Scientist: The target is prefoldin subunit beta from Aquificota: MNNQPTLSESLVLQLQLVRAELEQLERVKEFLKKLEPGRKIYINLGEVMAESNYLEAMQYLEEKEKELRALLLELESKVSASQFKV

The starting design is a 93-residue minibinder: MSEEEILKGKSEDEKAFARKIFSRFDEVKRLFEEVKRLRREGKEEEAREVARKFLMKGRKFLVVLNLVGAGLPPDYVLYMQRETKKMIKEVES

How does it sit?

Colleague: Its second helix meets the target around Phe31, and its third lies along target Leu13 to Gln24. The following loop runs beside the target's Tyr42–Asn44 strand, and the fourth helix covers target Met49. All structures and binding effects here are predictions and may be mistaken.

Scientist: The first trial is L67Q+V77I. Binder Leu67 touches target Gln24, Leu25 and Lys64, while Val77 meets target Met49. What happens?

Colleague: The modelled interface improves, making this the reference. Gln67 keeps Leu25 and forms a backbone hydrogen bond with target Asn44, while Ile77 stays against Met49. Better strand pairing may help, but neither substitution is tested alone.

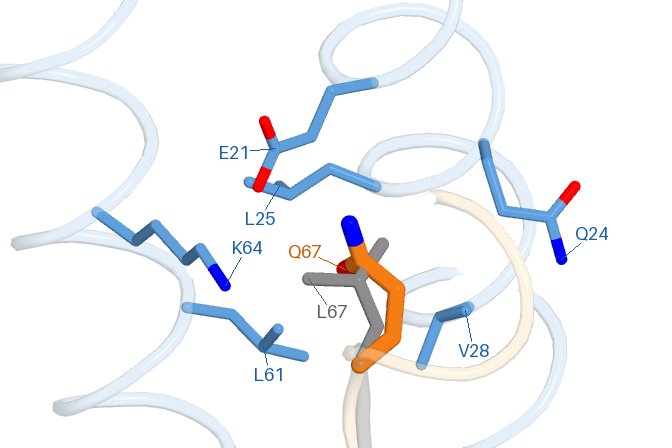
L67Q, with the old side chain gray, the new one orange, and target residues including Gln24, Leu25 and Lys64 blue. In every panel, a dashed line is a polar contact in that particular model; the text follows the consensus of the predictions, so the two can differ.

Scientist: And Q67Y+V68W? Beside Gln67, binder Val68 nestles among target Val28, Leu32, Ala57, Tyr60 and Leu61.

Colleague: The modelled interface deteriorates. Tyr67 hydrogen-bonds to target Glu21 but loses the Asn44 pairing, and Trp68 leaves the pocket for target Tyr42. Tryptophan is probably too large for that space.

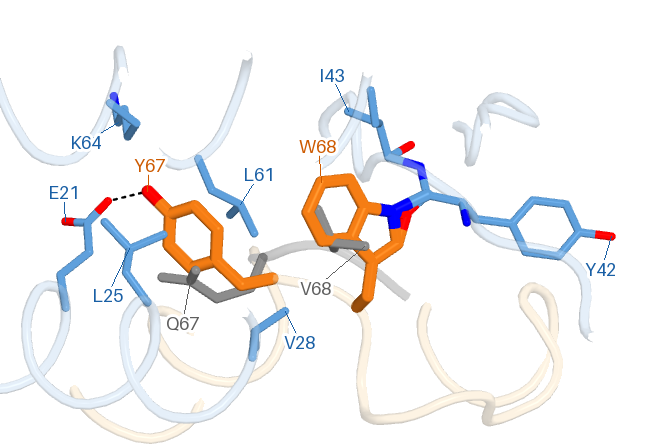
Q67Y+V68W near target Glu21, Val28, Tyr42 and Leu61.

Scientist: What about G69H? Binder Gly69 pairs its backbone with target Tyr42.

Colleague: This improves the modelled interface and becomes the reference. His69 preserves the pairing and reaches target Met49, plausibly covering hydrophobic surface that glycine cannot.

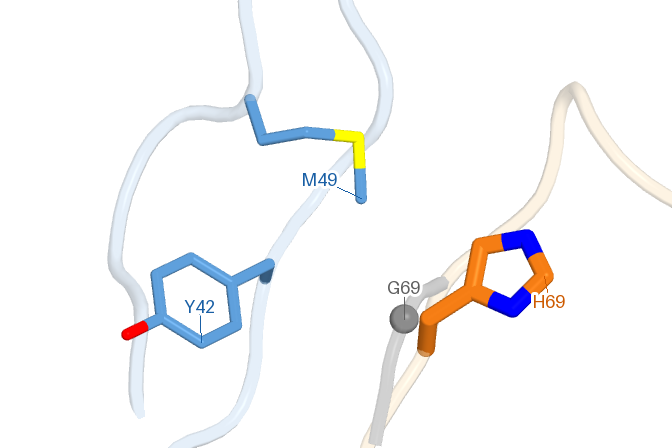
G69H beside target Tyr42 and Met49.

Scientist: Next is K60E+L78F. Binder Lys60 touches target Ala20, and Leu78 touches target Glu47 and Met49.

Colleague: The modelled interface holds level, so the reference stays. Glu60 adds target Leu17 and Phe78 adds target Val48. However, binder His69 loses Met49 and binder Gln81 loses its hydrogen bond to target Gly46, so gains and losses may cancel.

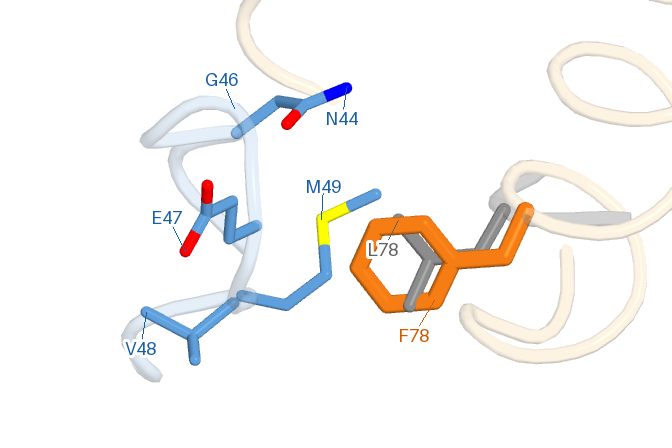
L78F near target Glu47, Val48 and Met49.

Scientist: Now V64S+Q67S. Binder Val64 and Gln67 both touch target Gln24 in this reference, and Gln67 also hydrogen-bonds to the backbones of target Glu21 and Asn44.

Colleague: There is no real change in the modelled interface, and neither is kept. Ser64 still meets Gln24, while Ser67 retains only the Asn44 pairing. That suggests the backbone at 67 matters more than a long side chain.

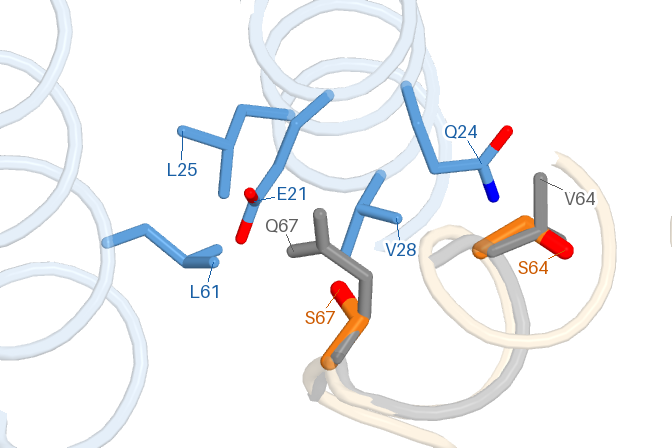
V64S+Q67S near target Glu21, Gln24 and Leu25.

Scientist: How does E14R+I77H fare? Binder Glu14 touches target Phe31, Leu35 and Glu36 and forms a salt bridge with target Arg39. Ile77 rests against Met49.

Colleague: The modelled interface deteriorates sharply, with no reliable placement from which to read contacts. Arginine could repel target Arg39, though histidine may also suit Met49 poorly.

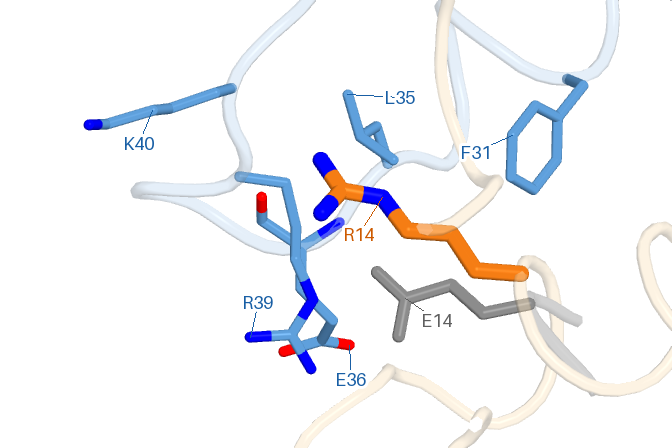
E14R overlaid on the earlier design's pose, near target Phe31, Glu36 and Arg39.

Scientist: And L78W alone, where the binder's leucine meets target Glu47 and Met49?

Colleague: Here the modelled interface deteriorates. Trp78 spreads across target Gly46 to Met49, while binder His69 and Gln81 lose the same contacts as with Phe78. Those losses alone therefore don't explain it; the larger ring may crowd the site.

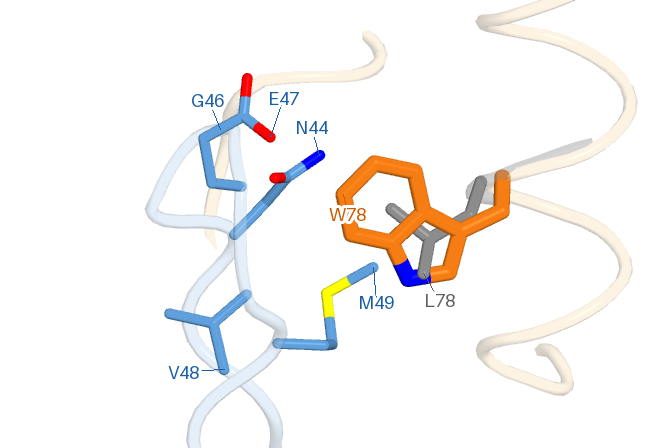
L78W beside target Gly46, Glu47, Val48 and Met49.

Scientist: Then K10L+D13Y. Binder Lys10 only grazes target Arg39, and Asp13 touches target Lys34.

Colleague: The modelled interface improves, and both substitutions enter the reference. Leu10 remains peripheral, whereas Tyr13 keeps Lys34 and adds target Phe31. That aromatic contact is the likelier cause, though the pair is not separated.

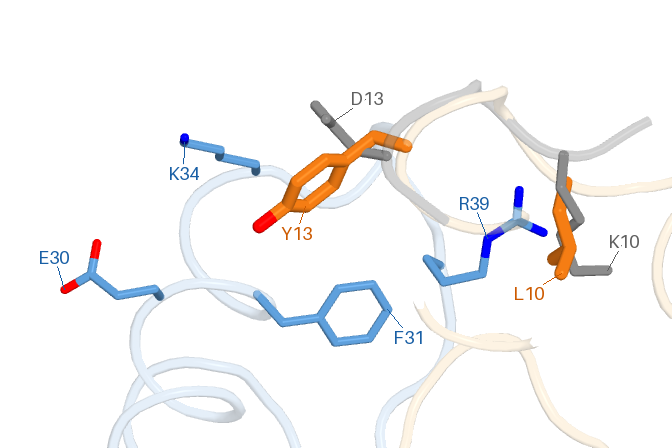
K10L+D13Y near target Phe31, Lys34 and Arg39.

Scientist: What of F17I+G71D? Binder Phe17 lies against target Arg27, Val28 and Phe31, while Gly71 skims target Arg39 and Lys40.

Colleague: A large deterioration of the modelled interface follows. Ile17 reaches only Phe31, which Asp71 now touches and binder Glu14 loses. Lost aromatic coverage, a charge against a hydrophobic ring, or both could be responsible.

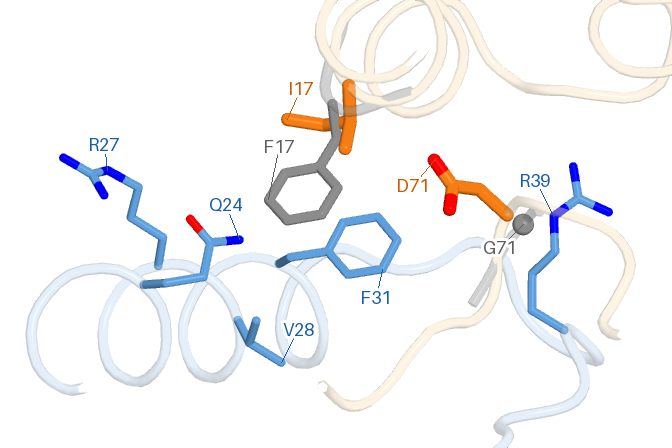
F17I+G71D near target Arg27, Val28, Phe31 and Arg39.

Scientist: Consider R59F+V63L. Binder Arg59 touches target Leu17, and Val63 touches target Glu21.

Colleague: The modelled interface is much the same, leaving the reference in place. Phe59 keeps Leu17, and Leu63 spans Leu17 and Glu21. Extra hydrophobic bulk seems to offer little here.

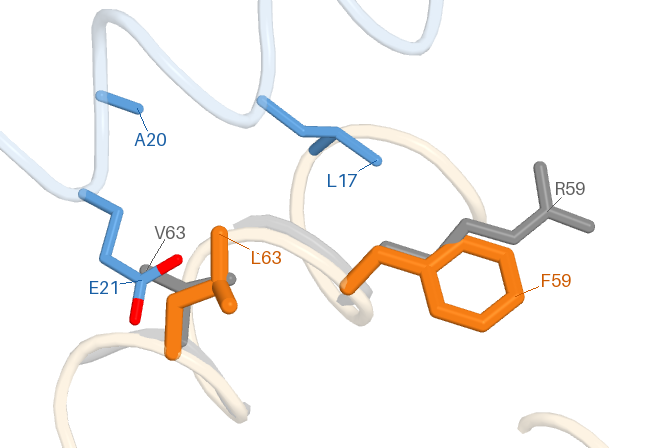
R59F+V63L beside target Leu17, Ala20 and Glu21.

Scientist: And E14W+P74I? Binder Glu14 has its Arg39 salt bridge and a hydrogen bond to the target's Glu36 backbone. Pro74 meets target Tyr42 and Met49.

Colleague: The modelled interface deteriorates severely, and the binder's position becomes uncertain. Tryptophan, like arginine, cannot supply that salt bridge, but removing proline might also disturb the fourth helix.

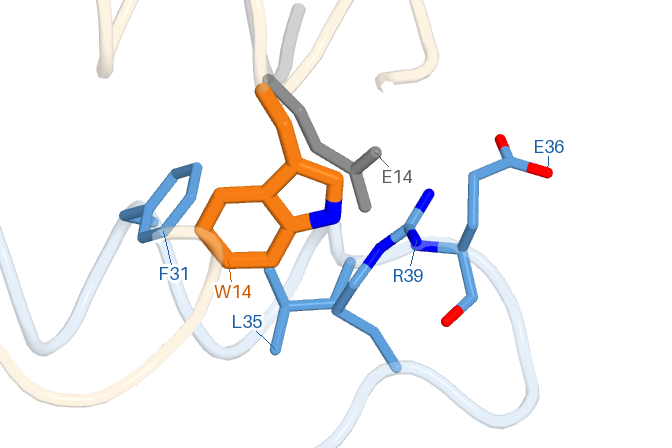
E14W overlaid on the earlier design's pose, near target Phe31, Glu36 and Arg39.

Scientist: What does R52L do? Binder Arg52 just brushes target Asn3.

Colleague: It leaves the modelled interface essentially unchanged and is not kept. Leu52 finds no lasting partner, probably because it lies outside the main contact area.

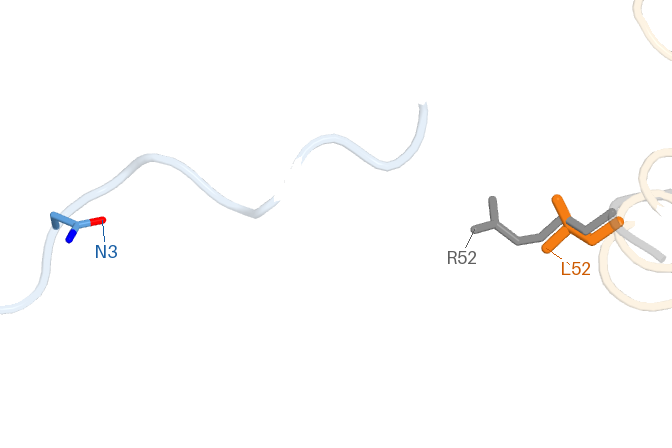
R52L near target Asn3.

Scientist: Next, Q67L+H69W. Binder Gln67 touches target Gln24 and pairs with Asn44, while His69 pairs with target Tyr42 and touches Met49.

Colleague: The modelled interface deteriorates. Yet both backbone pairings survive, Trp69 still meets Met49, and Leu67 adds target Glu21 and Lys64. The contacts don't explain this outcome.

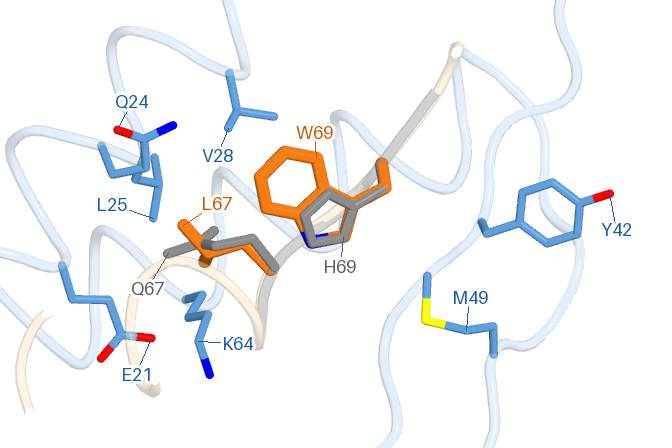
Q67L+H69W near target Gln24, Tyr42, Met49 and Lys64.

Scientist: How about R59N+V68N, with binder Arg59 against target Leu17 and Val68 in its hydrophobic pocket?

Colleague: The modelled interface deteriorates greatly. Asn59 keeps Leu17. Asn68 touches target Ile43 and Leu61 and hydrogen-bonds to the target's Ala57 backbone, but loses Val28, Leu32 and Tyr60. Binder Gln67 also loses its Asn44 pairing. Burying a polar amide is the likely problem, although it is not isolated.

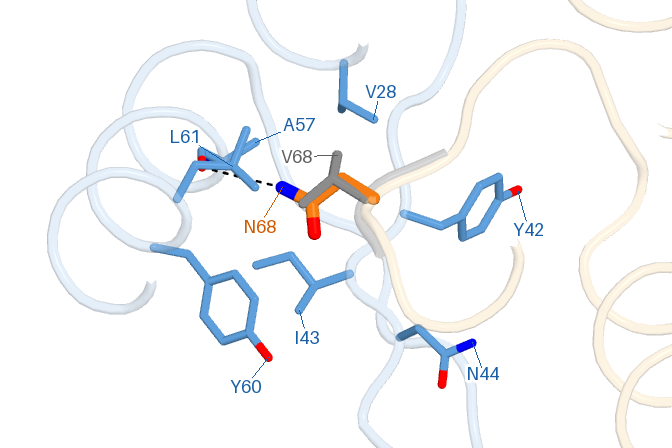
V68N among target Val28, Ile43, Ala57, Tyr60 and Leu61.

Scientist: And R59F+A70K? Binder Arg59 again starts against Leu17, and Ala70 sits against target Leu35 and Ile41.

Colleague: The result is a steep deterioration of the modelled interface, with no dependable pose. Since Phe59 is tolerated alongside Leu63, suspicion falls on lysine, long and charged in a tight hydrophobic spot.

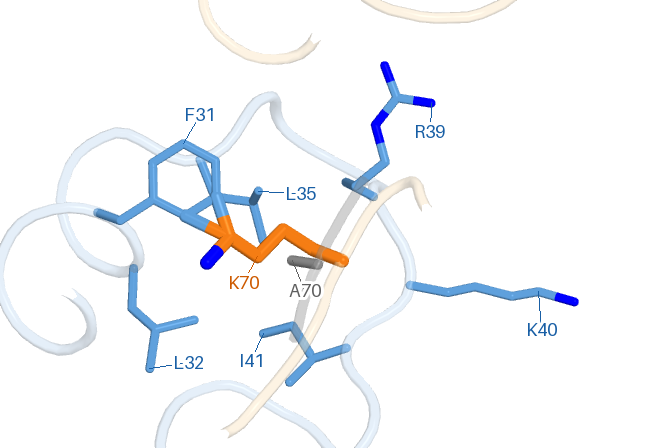
A70K near target Phe31, Leu35 and Ile41.

Scientist: What about R39W+R52N? The binder's own Arg39 has no persistent target contact, and Arg52 skims target Asn3.

Colleague: The modelled interface neither improves nor deteriorates, so the reference stands. Neither new residue engages the target steadily, which probably explains the indifference.

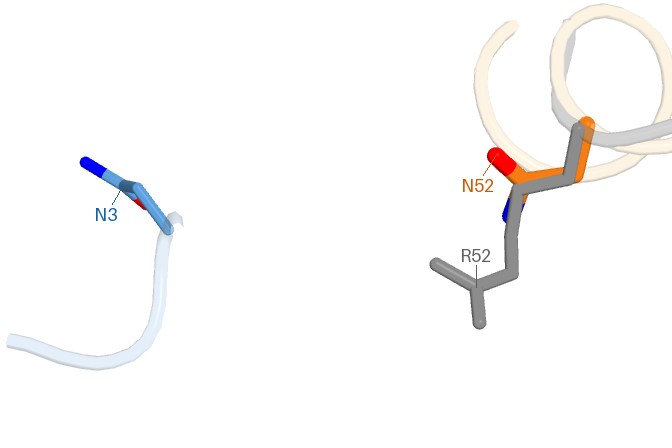
R52N near target Asn3.

Scientist: And A70V by itself, in that spot beside target Leu35 and Ile41?

Colleague: With valine, the modelled interface deteriorates. Val70 adds target Phe31, but binder Gly9 loses its hydrogen bond to target Arg39, Ser11 leaves target Glu36, and Glu14 loses its bond to the Glu36 backbone. Even modest bulk seems to displace those neighbours.

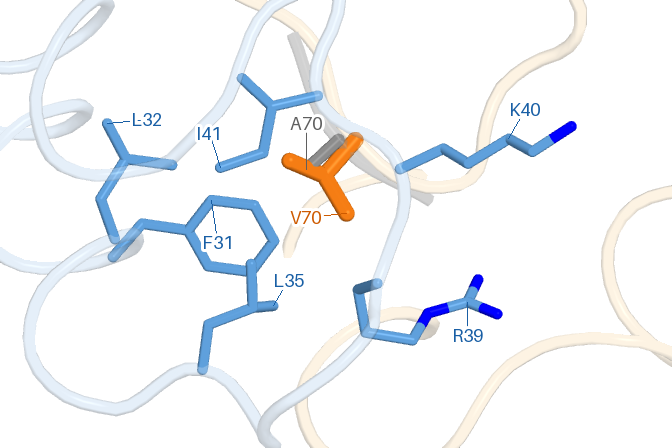
A70V near target Phe31, Leu35, Arg39 and Ile41.

Scientist: Which design is best overall?

Colleague: The one carrying K10L+D13Y+L67Q+G69H+V77I. Its modelled interface improves greatly over the start and is confidently predicted.

Its sequence is: MSEEEILKGLSEYEKAFARKIFSRFDEVKRLFEEVKRLRREGKEEEAREVARKFLMKGRKFLVVLNQVHAGLPPDYILYMQRETKKMIKEVES

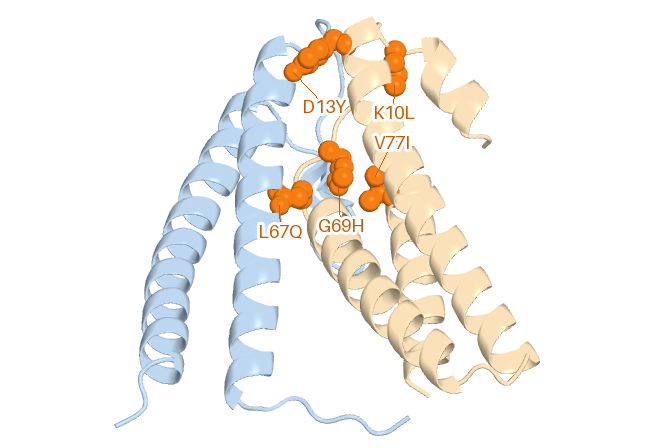
The final complex, with the target pale blue, the binder pale orange, and side chains that differ from the start as orange spheres.

Scientist: So what does this target want from a binder?

Colleague: The predictions favor a loop that pairs its backbone with target Tyr42 and Asn44, with a compact hydrophobic residue at binder position 68 and a tiny one at 70. They favor binder His69 reaching target Met49, alongside Pro74, Ile77 and Leu78. Around target Phe31 they favor aromatics at binder positions 13 and 17, with an acid at 14 facing target Arg39. Only the preferences at 69, 70 and 78 have support from lone substitutions; the rest are inferred from pairs.

They disfavor bulky or polar residues at 68, larger ones at 70, tryptophan at 78 and losing the acid at 14. Changes at binder positions 39 and 52 appear to offer little.